# A nanobody against a ribonuclease P protein from Flavobacteriales

A phenylalanine on a helix of the target lay in the middle of this site, with a nonpolar strand surface and a positively charged arginine nearby. The target was the protein component of ribonuclease P, the enzyme that trims precursor tRNAs, and the binder was a 118-residue nanobody. All structures and changes in binding came from computation rather than measurement.

Target sequence: MDRTYNKHEKLKSQKLIEKLFTEGKSVSAYPLRLVFMETTFDDNVPIKTGVSASKRHFKKAVDRNRIKRLMREAYRLNKTIYFNNITTSYALMILYIGNSKPTYQQTEQSMNKLFKKFTNATSKETNNEKTT

Starting nanobody: EVQLVESGGGLVQPGGSLRLSCAASDYTFKINTMGWYRQAPGKGREFVAAIDLDGWEMYADSVKGRFTISRDNSKNTVYLQMNSLRAEDTAVYYCAARGKRFSKSKYWGQGTQVTVSS

Predicted complex (target, then binder):
């Protein structure tokens, strides 16, 4: 039903993005990586999400923009499934870490795996905070 | 136990360059994100740049285009190439590192002084 990805659902604060990247937890489903951190937002939106593609792997802006558009579309169409069990608010950044151009189908499949891992990680948060 | 060993700080003229290095002493430690923070006199510690295991780079707006972060995963070492230095870049620069995935552990170096004299 709600398959929109509105302006207020987008993660835009550079300071929060920096904190998220350096202090956030992460899960991966190649070629995607999700960095996430529990937080609260002044506008009471439960989830704010950003997407990004590497300048290291994709020198042309048109390629990075297409990859970002594929990620946003996969996220927008599936997000209600991704967050049906969360009880708190999160800042999310979805990173494209692959070095080849994906199809939409590949992006969506990896996105679904990624958020399954997110759900597992956030349901165990109180007991499984460390990695070694 | 992980120790971060920093080098490369010093005095430099405005417009000059410095390259900072930071190596993790325990190669069995899996480091996901390494980066640099700085603290100028009378100010809080602020983010400068970071790089993750996959080479994803992030920069503070104040240093974009002038600083370049890189890493050598075989040496657990991060580098910060600082070009076009300005007086406002004067600070103690701290290396930081974090483990993989769900780790809350964050490790800091001792800090190295960078002074840009006008």
């Amino acid at each position: 039903m709600d398959r929109t990805y509105n302006k207020h659902e987008k993660l835009k604060s550079q300071k929060l993005i920096e904190k998220l990247f350096t202090e956030g937890k992460s899960v991966s489903a190649y070629p995607l990586r999700l960095v996430f951190m529990e937080t609260t937002f002044d506008d009471n939106v439960p989830i704010k999400t950003g997407v990004s593609a590497s300048k290291r792997h994709f020198k042309k802006a048109v390629d990075r923009n297409r990859i970002k558009r594929l990620m946003r579309e996969a996220y927008r169409l599936n997000k209600t499934i991704y967050f049906n069990n969360i009880t708190t608010s999160y800042a999310l950044m979805i990173l494209y870490i692959g070095n080849s151009k994906p199809t939409y189908q590949q992006t969506e499949q990896s996105m679904n795996k990624l958020f399954k891992k997110f759900t597992n990680a956030t349901s165990k948060e109180t007991n499984n905070e460390k990695t070694t | 136990e992980v120790q971060l060993v920093e080098s490369g700080g010093g005095l430099v003229q405005p417009g000059g360059s410095l390259r900072l290095s930071c190596a993790a002493s325990d190669y069995t430690f899996k480091i996901n994100t390494m980066g640099w923070y700085r603290q100028a006199p009378g100010k809080g510690r602020e983010f400068v740049a970071a790089i993750d295991l996959d080479g994803w780079e992030m920069y503070a707006d104040s240093v974009k285009g002038r600083f370049t972060i890189s890493r050598d995963n075989s040496k657990n070492t991060v580098y910060l190439q600082m070009n076009s230095l300005r007086a406002e870049d004067t600070a103690v620069y701290y290396c930081a590192a974090r483990g993989k995935r769900f780790s809350k552990s964050k490790y800091w170096g001792q800090g190295t002084q960078v002074t840009v004299s006008s």

Residues were numbered sequentially along each chain, with no antibody numbering scheme. In the starting model, the binder's Ala50, Asp52, Trp56 and Met58, all in CDR2, gathered around the target's Phe21. The binder's Asn32, Asp52 and Asp54 met the target's Arg33, while Arg98 in CDR3 reached the end of the helix carrying Phe21. Each mutant was made from the best design so far, and every swap was in the binder.

## Around the target's Arg33

The binder with Asn32 to Asp and Lys100 to Asp was expected to bind more avidly than the starting design. In CDR1, Asn32 had formed a hydrogen bond with the target's Arg33, and aspartate, similar in shape but negatively charged, made it a salt bridge. Position 100 in CDR3 had no lasting contact before or after, while the binder's Tyr59 gained a backbone hydrogen bond to the target's Gln14. The salt bridge was a plausible cause, though making the binder less positive may also have suited this basic target. Both swaps were kept.

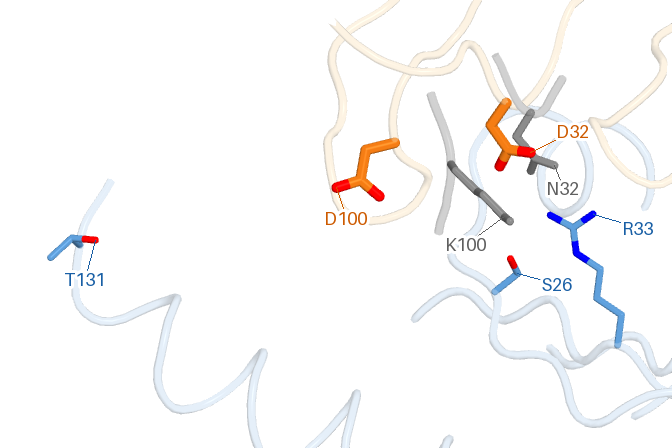
Asn32 to Asp and Lys100 to Asp with the target's Ser26, Arg33 and Thr131, showing old side chains in gray, new ones in orange and target residues in blue. The close-ups each come from a single predicted structure, whose polar contacts are dashed; a bond that most other predictions lack is treated as absent in the text.

The mutant with Asp32 to Glu and Tyr59 to Ile may well, by prediction, have bound less tightly than the best design so far. The longer glutamate still paired with the target's Arg33, but Ile59 in CDR2 only grazed the target's Gln14, and the hydrogen bond there disappeared. The binder also lost the packing of Asp52 on Phe21 and of Trp56 on Ser54. Either swap could have unsettled CDR2, and neither was kept.

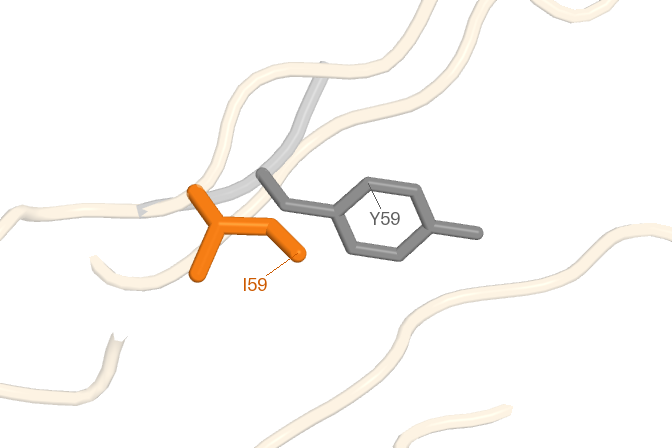
Tyr59 to Ile, with no target residue near enough to be drawn.

Carrying Asp52 to Arg and Arg101 to Lys, the binder was predicted to attach less firmly. Asp52 had formed a salt bridge with the target's Arg33, whereas Arg52 hydrogen-bonded to the backbone of the target's Phe21 and Gly24 and lay against Phe21 and Val35. In CDR3, Arg101 had bonded to that same backbone, but Lys101 found no stable partner. The pose moved, and the binder's Asp32 lost its salt bridge too. Putting a positive charge where an acid had faced Arg33 was a likely cause, though it was not tested separately. The pair was dropped.

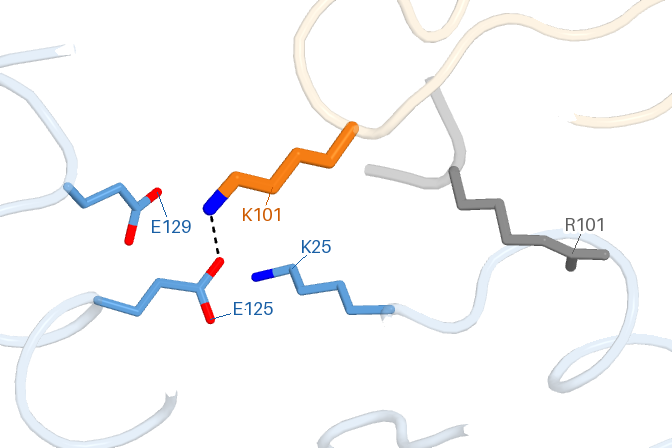
Arg101 to Lys with the target's Lys25, Glu125 and Glu129, the old binder laid onto the new pose.

## The helix end and the surface around Phe21

Versus the best design so far, the Arg98 to Asn mutant was predicted to be a far weaker binder. Arg98 had rested against the target's Glu23 and hydrogen-bonded to the backbone of Thr22, Glu23 and Gly24. With asparagine, no reliable complex could be modelled. The end of a helix exposes carbonyl oxygens that suit a long, positive hydrogen-bond donor, and the short, neutral asparagine probably could not take over that role. Arg98 stayed.

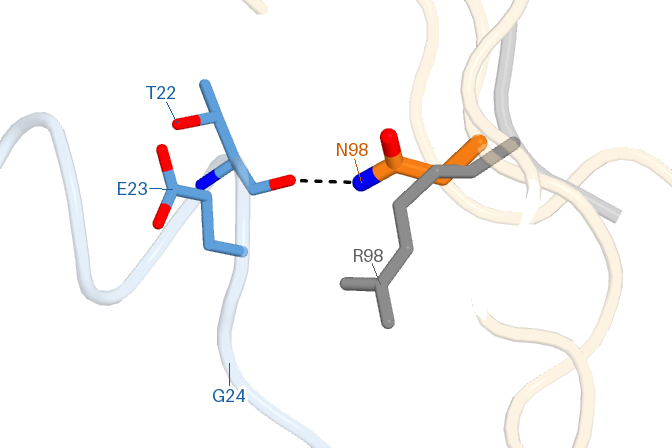
Arg98 to Asn with the target's Thr22, Glu23 and Gly24.

The binder with Trp56 to Phe was expected to bind more avidly than the best design so far. Both side chains touched the same target residues: Phe21, Ser52, Ala53, Ser54 and Leu95. The contacts therefore did not explain the gain, although the smaller ring may have fitted this largely nonpolar surface more comfortably. Phe56 was carried forward.

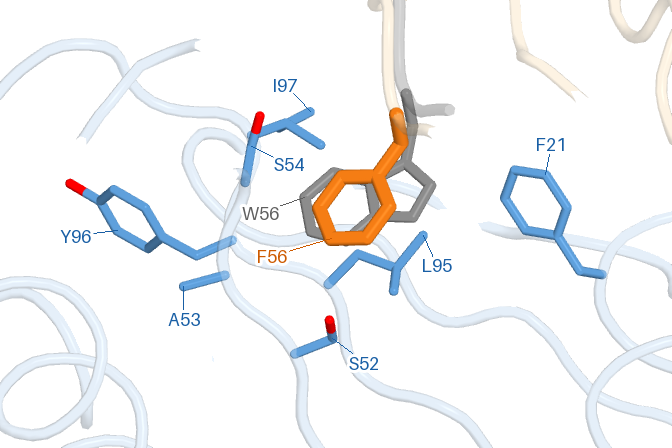
Trp56 to Phe with the target's Phe21, Ser52, Ala53, Ser54, Leu95, Tyr96 and Ile97.

Taken together, Phe56 to Gly, Tyr59 to Trp and Arg98 to Tyr gave a mutant predicted to bind far less tightly than the best design so far. Its placement on the target was too uncertain to show contacts. Glycine removed the ring that had lain against the target's Phe21 and Leu95, tyrosine replaced the charged donor at the helix end, and tryptophan added bulk near the target's Gln14. The loss could not be assigned to one swap, and all were discarded.

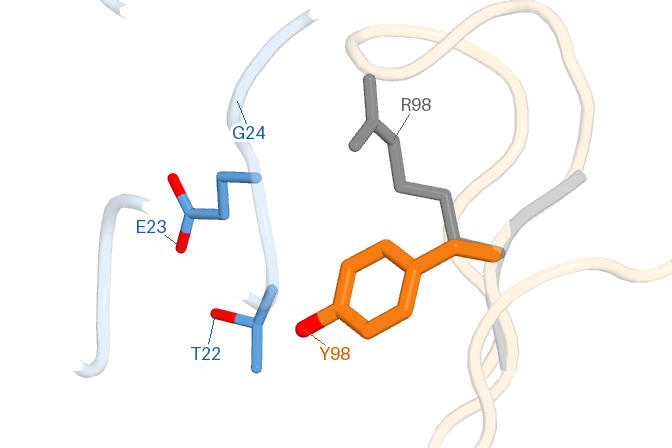
Arg98 to Tyr with the target's Thr22, Glu23 and Gly24, the mutant laid onto the earlier design's pose.

Carrying Phe56 to Val and Arg98 to Tyr, the binder was predicted to attach much less firmly. It had no dependable modelled pose even with Tyr59 intact. Valine is nonpolar but probably too short to cover what the ring had covered, and tyrosine could hardly reproduce arginine's several bonds to the target's backbone. Since replacing Arg98 alone had already been costly, this result said little about valine itself. Neither swap was kept.

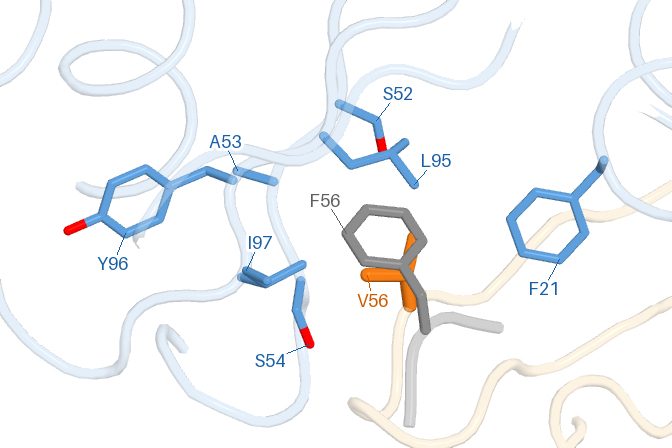
Phe56 to Val with the target's Phe21, Ser52, Ala53, Ser54, Leu95, Tyr96 and Ile97.

## CDR2 and its neighbours

Versus the best design so far, the mutant with Ala50 to Thr, Gly55 to Asp and Phe102 to Ile was predicted to be much the weaker binder. Ala50 had sat against the target's Phe21, Gly55 had brushed its Arg56, and Phe102 in CDR3 had lightly touched its Lys25, Ser26 and Val27. The mutant yielded no trustworthy pose. Threonine may have crowded Phe21, or losing glycine may have strained the CDR2 turn. The set was dropped.

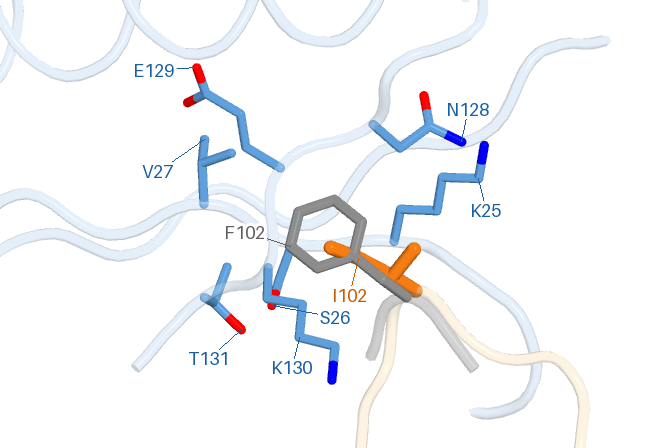
Phe102 to Ile with the target's Lys25, Ser26, Val27 and Asn128 to Thr131.

The binder with Gly55 to Val was expected to bind less avidly than the best design so far. Valine touched more than glycine had, packing against the target's Ser54 and His57 and making a backbone hydrogen bond to Ser54. However, the pose shifted, and despite some new contacts elsewhere the binder lost Ala50 against Phe21, Asp61 against Gln14 and the salt bridge from Asp54 to Arg33. Glycine allows backbone shapes that other residues resist, which may be why it suited this turn. Gly55 stayed.

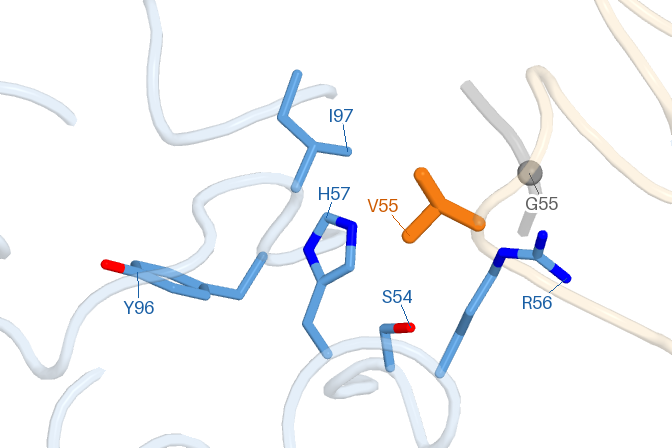
Gly55 to Val with the target's Ser54, Arg56, His57, Tyr96 and Ile97.

As a pair, Phe56 to Trp and Met58 to Phe were predicted to make the binder hold far less tightly than the best design so far. Both old residues had packed on the target's Phe21, with Met58 also touching Ile17, and the mutant could not be placed with confidence. Earlier designs had accommodated Trp56, so suspicion fell on the rigid ring at 58, or on two enlarged side chains competing for room. Both swaps were discarded.

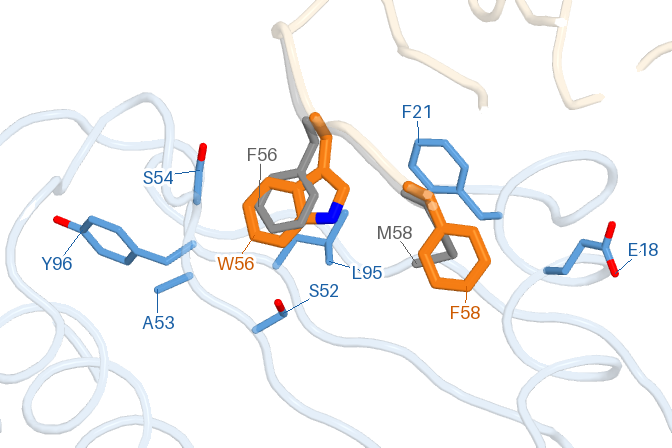
Phe56 to Trp and Met58 to Phe with the target's Glu18, Phe21, Ser52, Ala53, Ser54, Leu95 and Tyr96.

Carrying Thr33 to Val, Ser103 to Thr and Lys104 to Arg, the binder was predicted to attach more firmly. In CDR1, Thr33 had only skimmed the target's Phe21, while valine, with a methyl in place of the hydroxyl, packed against the target's Thr22. The binder's Phe56 also extended its contacts to the target's Tyr96 and Ile97. Neither CDR3 position had a persistent contact before or after. Better nonpolar packing was a reasonable explanation, though no swap was isolated, and all three were kept.

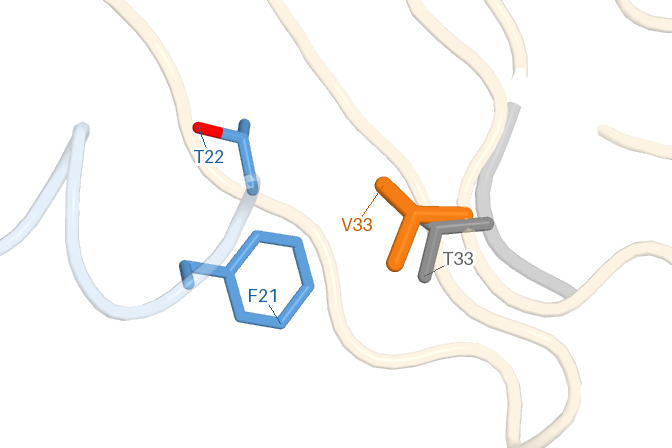
Thr33 to Val with the target's Phe21 and Thr22.

## Between the target's Arg33 and its helix

Versus the best design so far, the mutant with Leu53 to Lys and Asp54 to Tyr was probably the stronger binder, going by the prediction. Asp54 had formed a salt bridge with the target's Arg33 and touched its Ile97, and tyrosine packed against both. Lys53 just reached Arg33, where leucine had made no regular contact. An aromatic ring can lie against both an arginine and a nonpolar side chain, which may have made up for the lost salt bridge while Asp32 and Asp52 still supplied negative charge. The swaps were carried forward together.

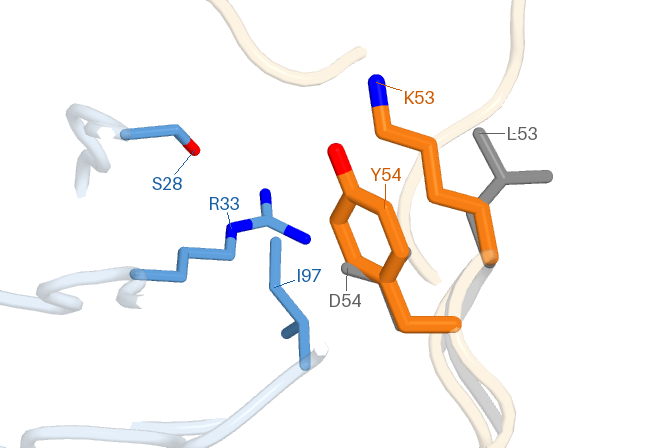
Asp54 to Tyr and Leu53 to Lys with the target's Ser28, Arg33 and Ile97.

The binder with Asp52 to Phe, Glu57 to Gln and Phe102 to Tyr was expected to bind far less avidly than the best design so far. Phe52 gave up the salt bridge to the target's Arg33 and lay against Ile17, Glu18 and Phe21 in a shifted pose. Gln57 made only a glancing contact with the target's Lys55, and Tyr102 lost the packing on Lys25 and Ala121. The binder's Arg98 also lost its bond to the backbone of Glu23. This echoed the earlier loss with Arg52, though both mutants carried other swaps. None of the three was kept.

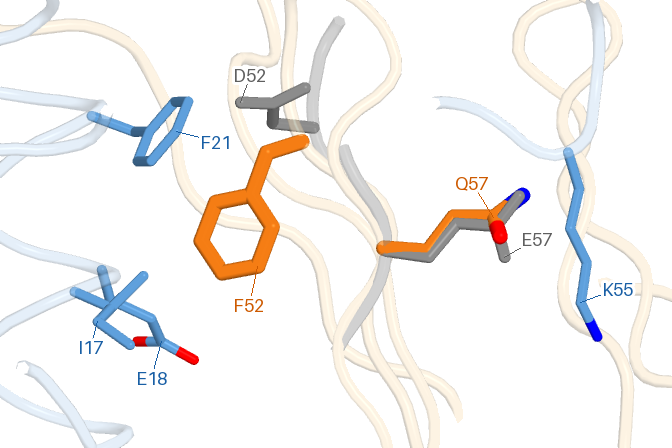
Asp52 to Phe and Glu57 to Gln with the target's Ile17, Glu18, Phe21 and Lys55, the old binder laid onto the new pose.

Taken as a whole, the mutant with Asp32 to Glu, Tyr54 to Phe and Phe56 to Gln was predicted to bind far less tightly than the best design so far. Glu32 and Phe54 preserved their predecessors' contacts. Gln56 still touched the target's Phe21 and Ser54 and added hydrogen bonds to Ser52 and the backbone of Tyr96, but no longer packed on Ala53, Leu95 or Ile97. Those bonds probably could not repay the lost nonpolar contact, although Glu32 had also appeared in an earlier weaker mutant. The set was dropped.

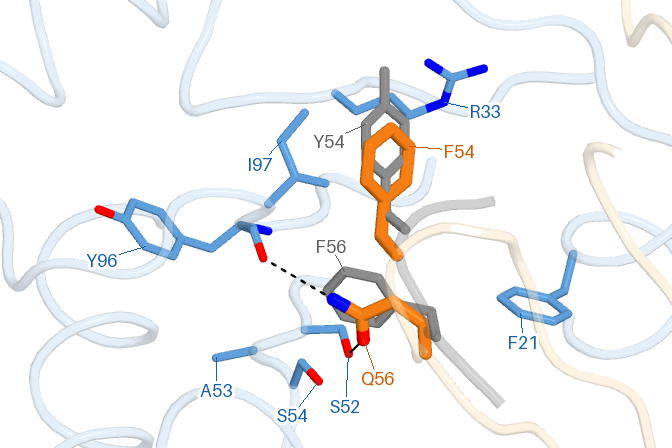
Phe56 to Gln and Tyr54 to Phe with the target's Phe21, Arg33, Ser52, Ala53, Ser54, Tyr96 and Ile97.

Carrying Met58 to Leu, the binder was predicted to attach with about equal firmness. Leucine lay against the target's Ile17, Glu18 and Phe21 just as methionine had, suggesting that either medium-sized nonpolar side chain could fill the space. With no clear gain, Met58 stayed.

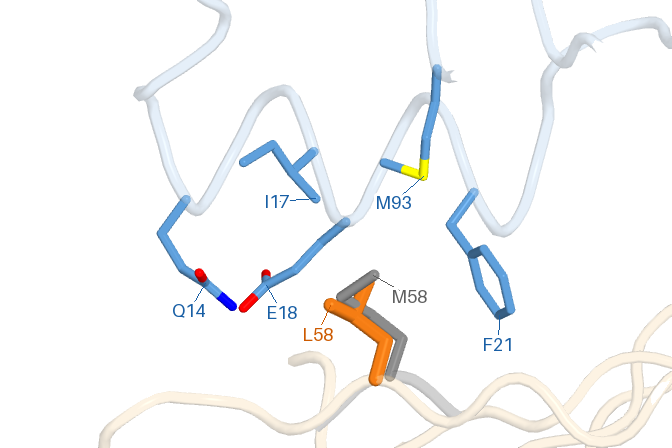
Met58 to Leu with the target's Gln14, Ile17, Glu18, Phe21 and Met93.

## The resulting design

The best design overall was the mutant that introduced Lys53 and Tyr54, which also carried Asp32, Val33, Phe56, Asp100, Thr103 and Arg104. It was predicted to bind far better than the starting nanobody, and its interface was modelled with confidence.

Final nanobody: EVQLVESGGGLVQPGGSLRLSCAASDYTFKIDVMGWYRQAPGKGREFVAAIDKYGFEMYADSVKGRFTISRDNSKNTVYLQMNSLRAEDTAVYYCAARGDRFTRSKYWGQGTQVTVSS

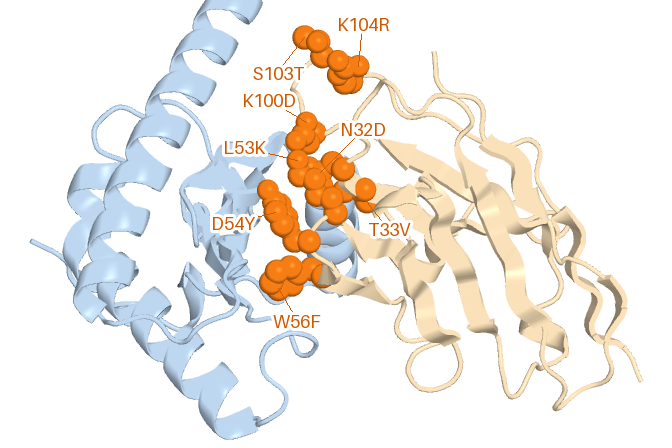
The whole final complex, with the target in pale blue, the binder in pale orange and the side chains that differ from the start as orange spheres.

## What the target wanted from a binder

The predictions favored a close nonpolar fit around the target's Phe21. This came from phenylalanine at binder position 56, which also reached Leu95 and Ile97, a small alanine at 50, and methionine or leucine at 58. At the target's Arg33 they favored aspartates at 32 and 52 with tyrosine alongside at 54, although these were only tested together with other swaps. Single swaps supported keeping Arg98 to bond with the backbone at the helix end, and Gly55 in the CDR2 turn. The binder's Phe47, Tyr59, Asp61 and Phe102 completed the rim.

The predictions argued most directly against replacing Arg98 or Gly55. Mutants with a small or polar residue at 56, a ring at 58, or a bulky residue in place of Asp52 also fared worse, though always alongside other swaps. New contacts did not improve predicted binding when they came with a displaced pose or with lost packing on the nonpolar surface beside Phe21.